The starting design was a nanobody modelled against an RNA-binding S4 domain-containing protein from a Rikenellaceae bacterium. Everything said here about binding comes from computed structures and outcomes, with nothing measured.

Target sequence: MNRPELQGLGLPERCTLPTESSDKEDDCVRVLRDELGGMAERKLLYTKLVNVLGITDSYARTKVARSISKGVILCNDNSIVTLP

Starting nanobody: QVQLQESGGGTVQPGGSLKLSCSAAPELMRRLNYMGWFRQAPGQEREFVAGINLRNGRTYYADSVKGRFTISRDNAMNAVYLQMNSVKAEDTAVYYCAAIRIVTSSGRRSIEDYWGQGTQVTVSS

Predicted starting complex, target first:
Amino acid sequence: MNRPELQGLGLPERCTLPTESSDKEDDCVRVLRDELGGMAERKLLYTKLVNVLGITDSYARTKVARSISKGVILCNDNSIVTLP
Amino acid sequence: QVQLQESGGGTVQPGGSLKLSCSAAPELMRRLNYMGWFRQAPGQEREFVAGINLRNGRTYYADSVKGRFTISRDNAMNAVYLQMNSVKAEDTAVYYCAAIRIVTSSGRRSIEDYWGQGTQVTVSS
């Protein structure tokens, strides 16, 4: 309930997806690890998510933001992402 | 001030081999979590080539280089290498070494990223 970073993203707060993600590895973690060696510029992760998963750029950006918010990937002020 | 030092770039014939080196001071090298190589040809976006998780030794490769390039580490020399075999014209690019240190302070994690200046690899007859 008290998630300030989610409030800043304008995302809906409805939790309707427990069946999709509880046992499955996060897509951003898997792609960052397997396609990018565990570190990359954030924009390159968007591009890889689009190409590997066949999703839109807008959806890739949302996935990355959610994965950062969950703490399963880290991002710094230079827009570099990595695995914890 | 450059904290990662690339070397080994140059001109190589198609089908040939070249070995790139990336080194850091020992005190930095001991703190790194990830190191890898990215490349950029003129007019193209930077792309991933190969990487190594320095904590567990796992290696990763872009599909375009699998079976031809090998990344390795040498703890005694505080270096990571990219062995490039069976090189092709499409491998022509500036190759950048990159590294990540994850810093935990008071329960908060932050990322320090390090990049070399780049070394040119040219594949030509």

Residues are numbered sequentially along each chain, without an antibody numbering scheme. The binder's CDR3 lay across target strand residues L74, N76, I80 and T82, with binder I111 and D113 both hydrogen-bonding to target N76. Binder Y34, F38, A98 and I100 gathered around target M39. Binder F48 and Y60 covered the stretch from target R33 to G37, and binder R46 formed a salt bridge with target E41.

With Y34->K in CDR1, predicted affinity increased. The tyrosine had packed against target G38, M39 and L83, whereas the lysine stayed on G38 and hydrogen-bonded to the L83 backbone. A flexible chain ending in an amine is well suited to reaching a backbone carbonyl, which may have outweighed the lost packing. Elsewhere, binder E45 gained a hydrogen bond to target T47, while binder A98 left target M39 and binder I102 left target L74. This mutant became the parent sequence.

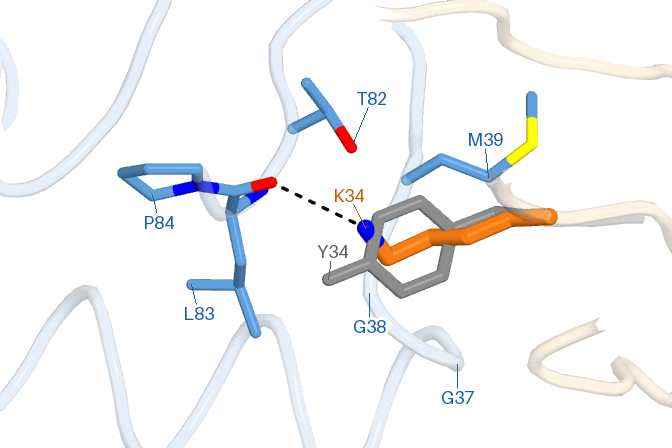
Y34->K near target G38, M39 and L83, with the old side chain in gray, the new one in orange and target residues in blue. These views use one predicted model apiece and draw its polar contacts as dashes; the text follows the consensus of the predictions, so the two can differ.

The CDR3 mutation I102->A was computed to be strongly unfavorable. Isoleucine had rested on target T82 and P84, and the alanine mutant could not be placed reliably on the target. A lone methyl group probably fell short of that surface.

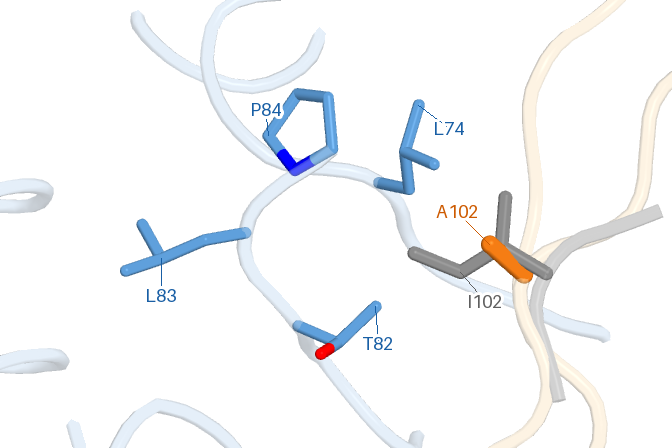
I102->A laid onto the parent's pose, beside target L74, T82 and P84.

I111->V, also in CDR3, underperformed badly in silico. Valine kept the packing on target L74, N76 and T82 and the backbone hydrogen bond to N76, but gave up C75. Binder I102 regained target L74, while binder F38 lost target A40 and L44 and the E45 hydrogen bond disappeared. These distant losses suggest that the binder sat differently.

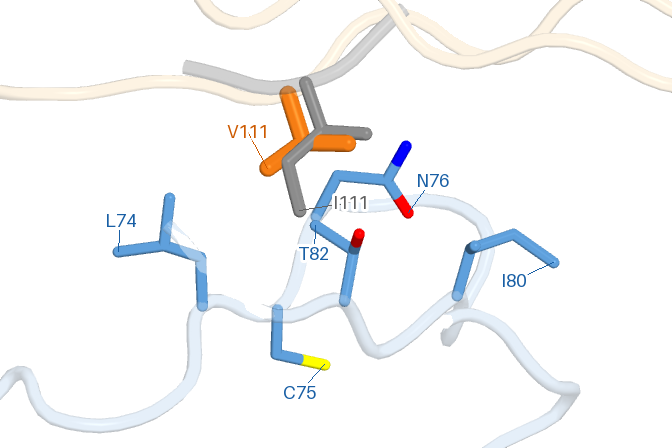
I111->V among target L74, C75, N76 and T82.

Predicted affinity fell sharply with Y60->W in CDR2. The tyrosine had lain against target R33 and G37, and tryptophan yielded no dependable model of the complex. Its larger ring system may not have fitted so close to the target backbone.

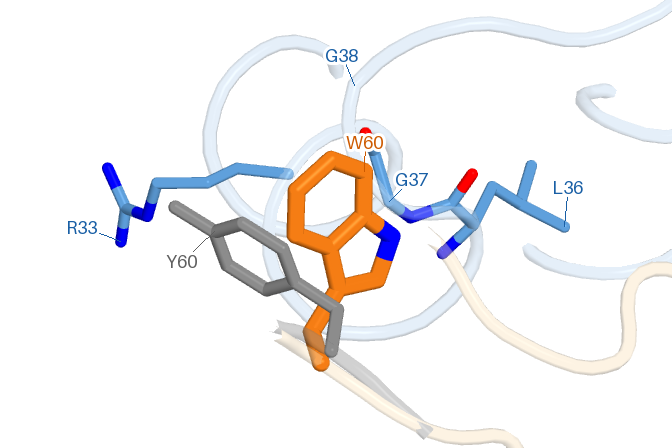
Y60->W superposed on the parent's pose, near target R33 and G37.

Y60->D was likewise computed to be very unfavorable. Aspartate touched target G37 but lost R33, even though its charge complements arginine. Binder I102 picked up target L74, but binder K34, F38 and E45 lost their contacts with target G38, L44 and T47, respectively. A short carboxylate seemed a poor replacement for the reach and flat face of tyrosine.

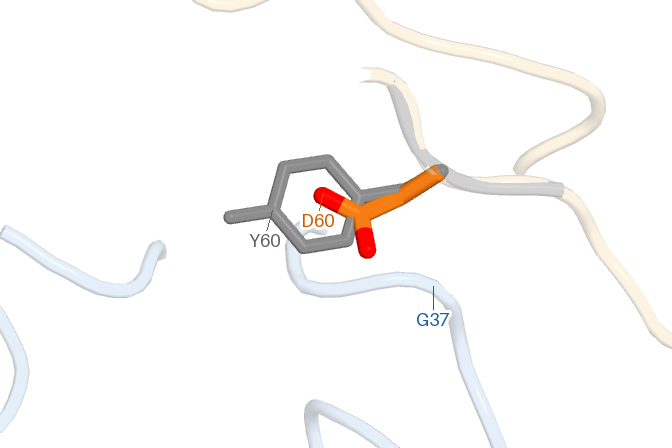
Y60->D next to target G37, with the parent binder laid onto the mutant's pose.

The CDR3 mutant R109->N fell far behind the parent sequence in silico. Arginine had packed on target L74 and P84, and with asparagine the binding pose became uncertain. Arginine's long hydrocarbon stem can cover nonpolar groups in a way that a short amide probably could not.

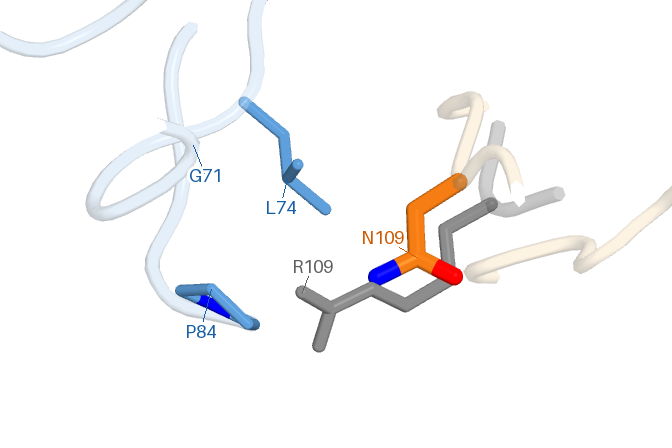
R109->N near target G71, L74 and P84.

Y60->F caused a large decrease in predicted affinity. Removing only the hydroxyl left the ring on target G37 but cost the R33 contact, and the changes elsewhere matched those seen with aspartate. An aromatic ring alone was thus insufficient, and the hydroxyl may have helped extend the side chain to R33.

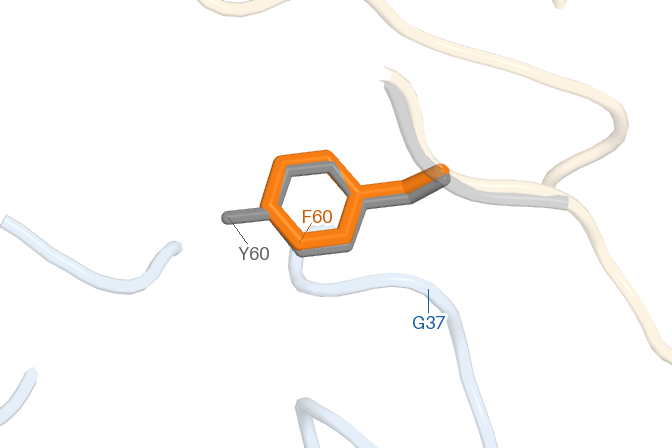
Y60->F beside target G37, with the parent binder superposed on the mutant's pose.

I100->V in CDR3 was computed to be favorable. Isoleucine had touched target M39 and T82, and valine retained only M39. Binder I102 recovered target L74, while binder E45 lost its hydrogen bond to target T47. The smaller side chain may have let the loop settle more comfortably, although the contacts do not establish this. The mutation joined K34 in the parent sequence.

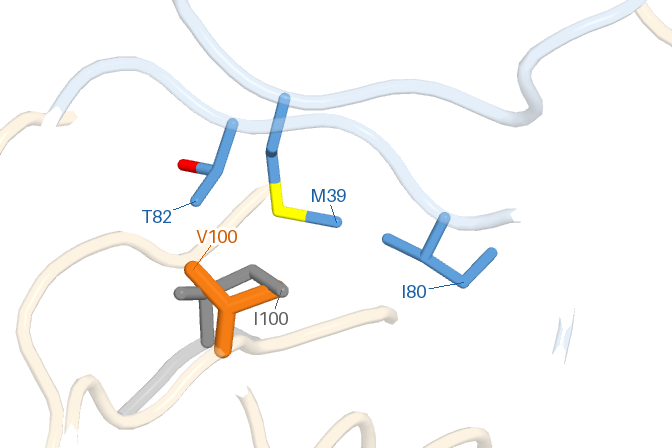
I100->V with target M39, I80 and T82.

Predicted affinity dropped steeply for R109->P. In this parent the arginine packed on target L74, and the proline mutant had no trustworthy pose. Proline lacks arginine's reach and also restricts the backbone, either of which could have mattered.

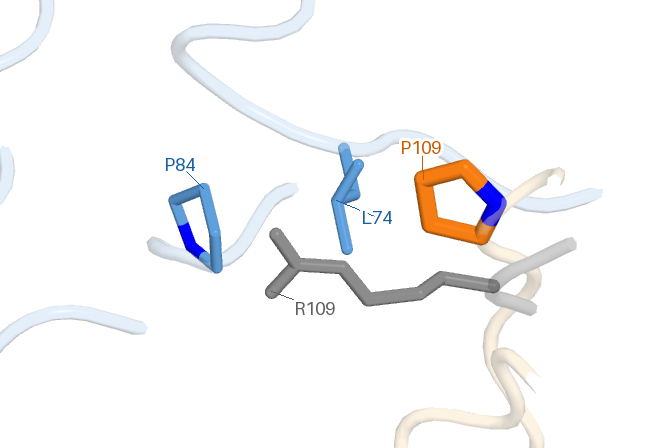
R109->P near target L74 and P84.

R109->S also underperformed by a wide margin in silico. Serine still touched target L74, and binder R46 added packing on target E41, so the contacts do not explain the result. Together, the three replacements suggest that this position needed arginine's length, its charge or both.

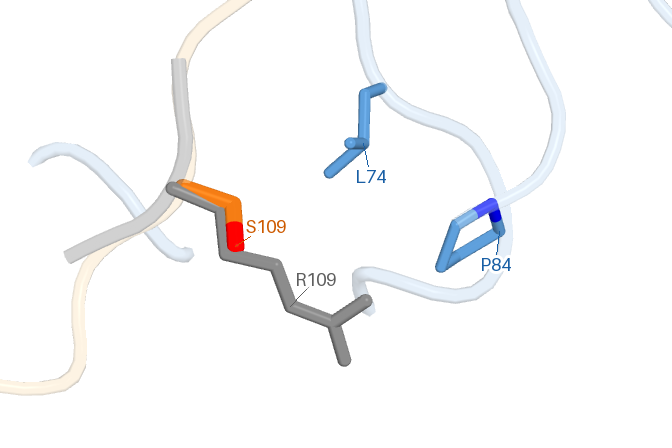
R109->S alongside target L74 and P84.

The CDR3 charge reversal D113->K was computed to be highly unfavorable. Aspartate had hydrogen-bonded to target N76 and N78 and packed on N78 and I80, whereas the lysine mutant could not be docked with confidence. Lysine is longer and cannot accept hydrogen bonds from those amides, so it probably disrupted the arrangement.

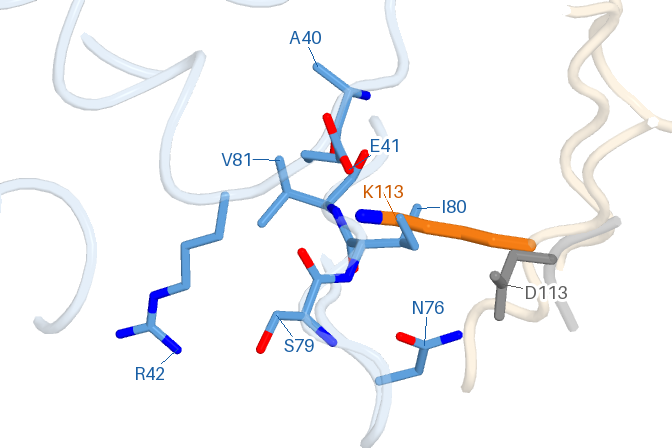
D113->K laid onto the parent's pose, near target E41, N76 and I80.

I111->V, now made in a parent carrying V100, increased predicted affinity. As before, valine gave up target C75 while keeping L74, N76, T82 and the backbone hydrogen bond, but this time no contacts were lost elsewhere. The two backgrounds differed only at binder position 100, and both positions lay near target T82, so their effects may have been coupled. A mutation's outcome in one background need not hold in another. V111 was carried forward with K34 and V100.

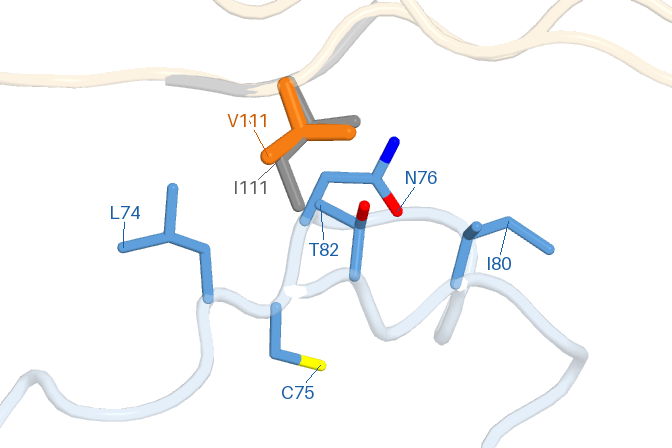
I111->V in the V100 background, with target L74, C75, N76 and T82.

Y60->D, repeated in this new parent sequence, again lowered predicted affinity greatly. Where tyrosine had packed on target R33 and G37, aspartate now gave no reliable pose at all. Besides being short, it may have been repelled by nearby target D34 and E35.

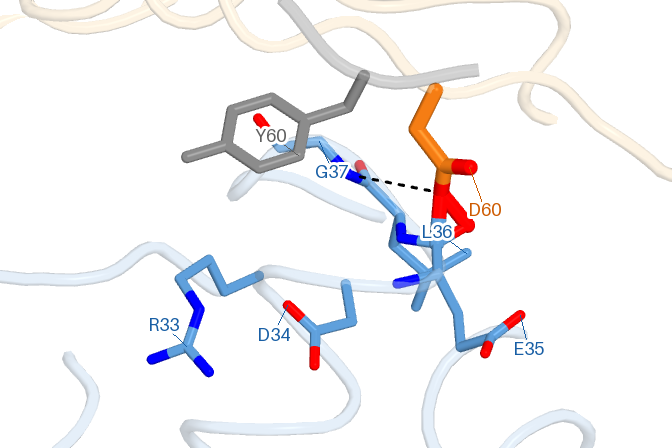
Y60->D near target R33, D34, E35 and G37.

The I102->L mutant underperformed in silico. Isoleucine had touched target L74, T82 and P84, but leucine reached only P84. The two are the same size, so the difference probably lay in shape, with isoleucine branching closer to the backbone. Alanine, which had fared much worse against its own parent, lacks both that branch and the bulk.

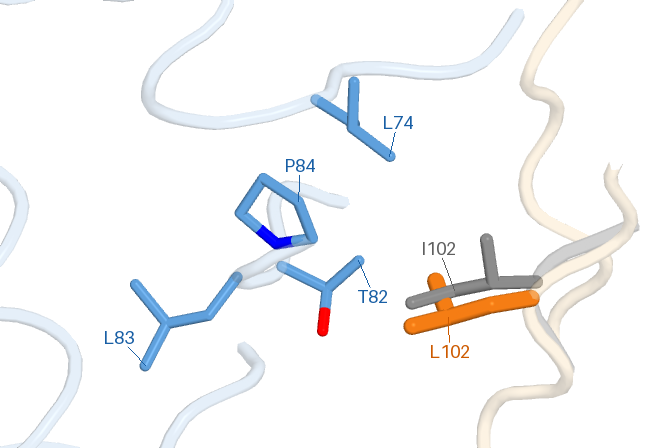
I102->L beside target L74, T82 and P84.

D113->N brought a steep decline in predicted affinity. No convincing pose remained to replace aspartate's contacts with target N76, N78 and I80. Asparagine has nearly the same shape but loses the charge and exchanges an acceptor oxygen for a donor group, which points to the carboxylate itself as important.

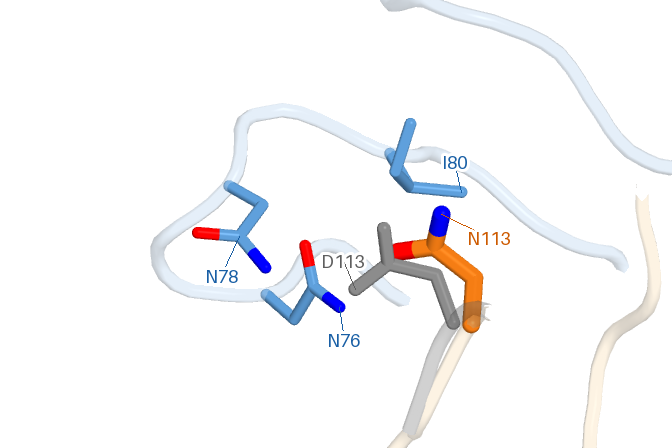
D113->N superposed on the parent's pose, with target N76, N78 and I80.

A99->I in CDR3 was computed to be markedly unfavorable. The alanine had only grazed target M39, and the isoleucine mutant found no well-defined pose. So slight a contact explains little, though the added bulk may have disturbed the loop between binder A98 and V100.

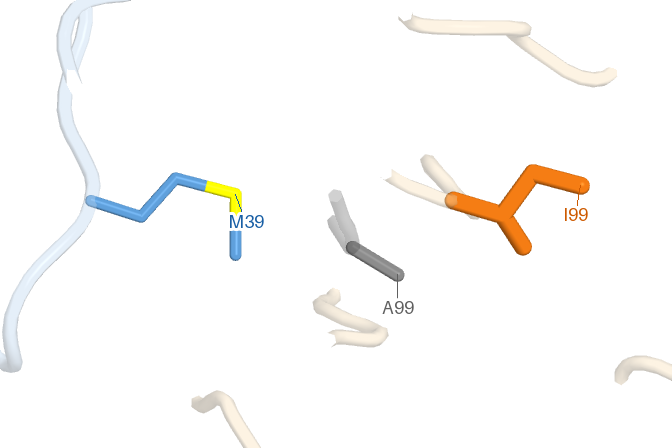
A99->I near target M39.

D113->T trailed the parent sequence by a long way in silico. The aspartate's hydrogen bonds to target N76 and N78 again gave way to an uncertain pose. Threonine can hydrogen-bond but, like lysine and asparagine, has no negative charge, which strengthened the case for a carboxylate here.

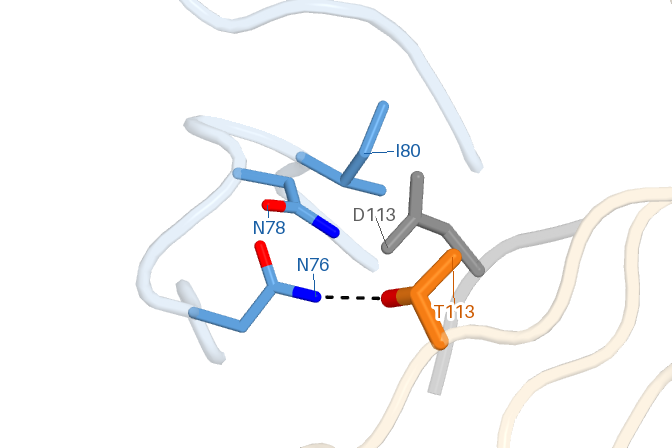
D113->T with target N76, N78 and I80.

With G36->R in CDR1, predicted affinity decreased substantially. Glycine had made no consistent target contact, while arginine hydrogen-bonded to the backbone of target G37 and packed on G37 and M39. Binder K34, which touched target M39 in this parent, lost that contact. The arginine may have crowded a region that was already well filled, so that its new contacts came at a greater cost.

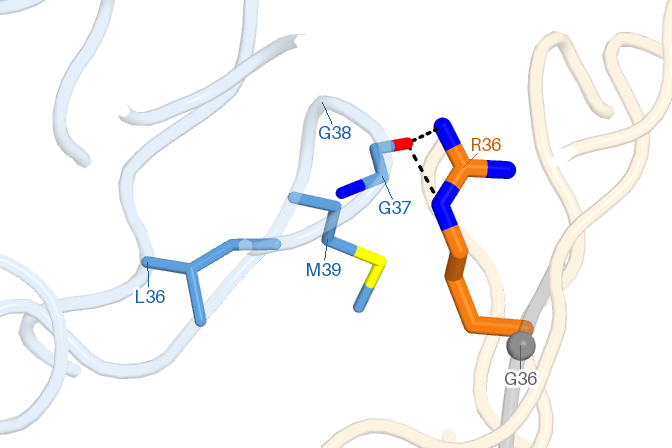
G36->R near target L36, G37, G38 and M39.

Y60->K was computed to be strongly unfavorable. Lysine kept target G37 and formed a salt bridge with target D34, but it lost R33, and binder K34 lost target M39. An exposed salt bridge often contributes little, and this one apparently did not make up for the tyrosine. Every replacement at this position that gave a usable pose had lost the R33 contact.

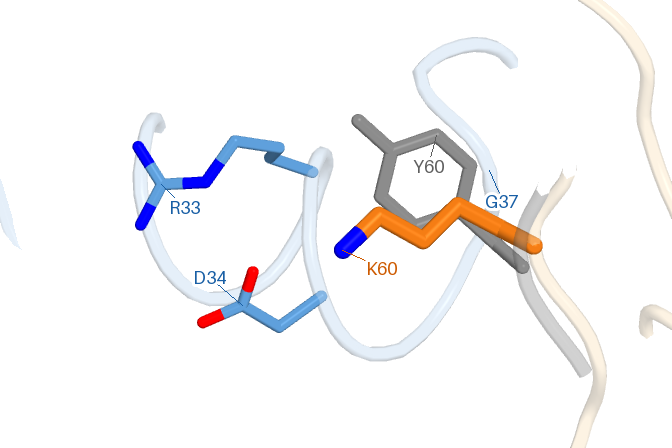
Y60->K near target R33, D34 and G37.

The best design overall was Y34->K + I100->V + I111->V, which far outperformed the starting nanobody in silico and had a confidently predicted interface.

Final nanobody: QVQLQESGGGTVQPGGSLKLSCSAAPELMRRLNKMGWFRQAPGQEREFVAGINLRNGRTYYADSVKGRFTISRDNAMNAVYLQMNSVKAEDTAVYYCAAVRIVTSSGRRSVEDYWGQGTQVTVSS

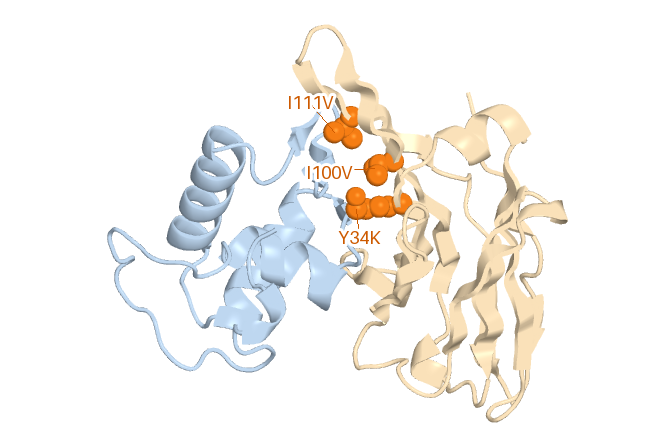
The final complex, with the target in pale blue, the binder in pale orange and the side chains that differ from the start as orange spheres.

For this target, the predictions favor compact, branched nonpolar side chains over target M39, L74, T82 and P84. That means valine at binder position 100, isoleucine at 102, and valine at 111 provided that 100 is also valine. They favor polar groups at specific places: binder K34 reaching the backbone of target L83, the binder backbone at 111 bonding to target N76, and binder D113 engaging target N76 and N78. They also favor keeping binder Y60 against target R33 and G37, and binder R109 along target L74 and P84. Binder F38, R46, F48, A98 and W115 supplied further contacts but were never varied.

The predictions disfavor bulky residues at binder positions 36 and 99, shrinking or reshaping 102, shortening 109, and removing the carboxylate at 113 or the tyrosine at 60. Here, even close chemical relatives were often poor substitutes, and a new hydrogen bond or salt bridge did not by itself raise predicted affinity.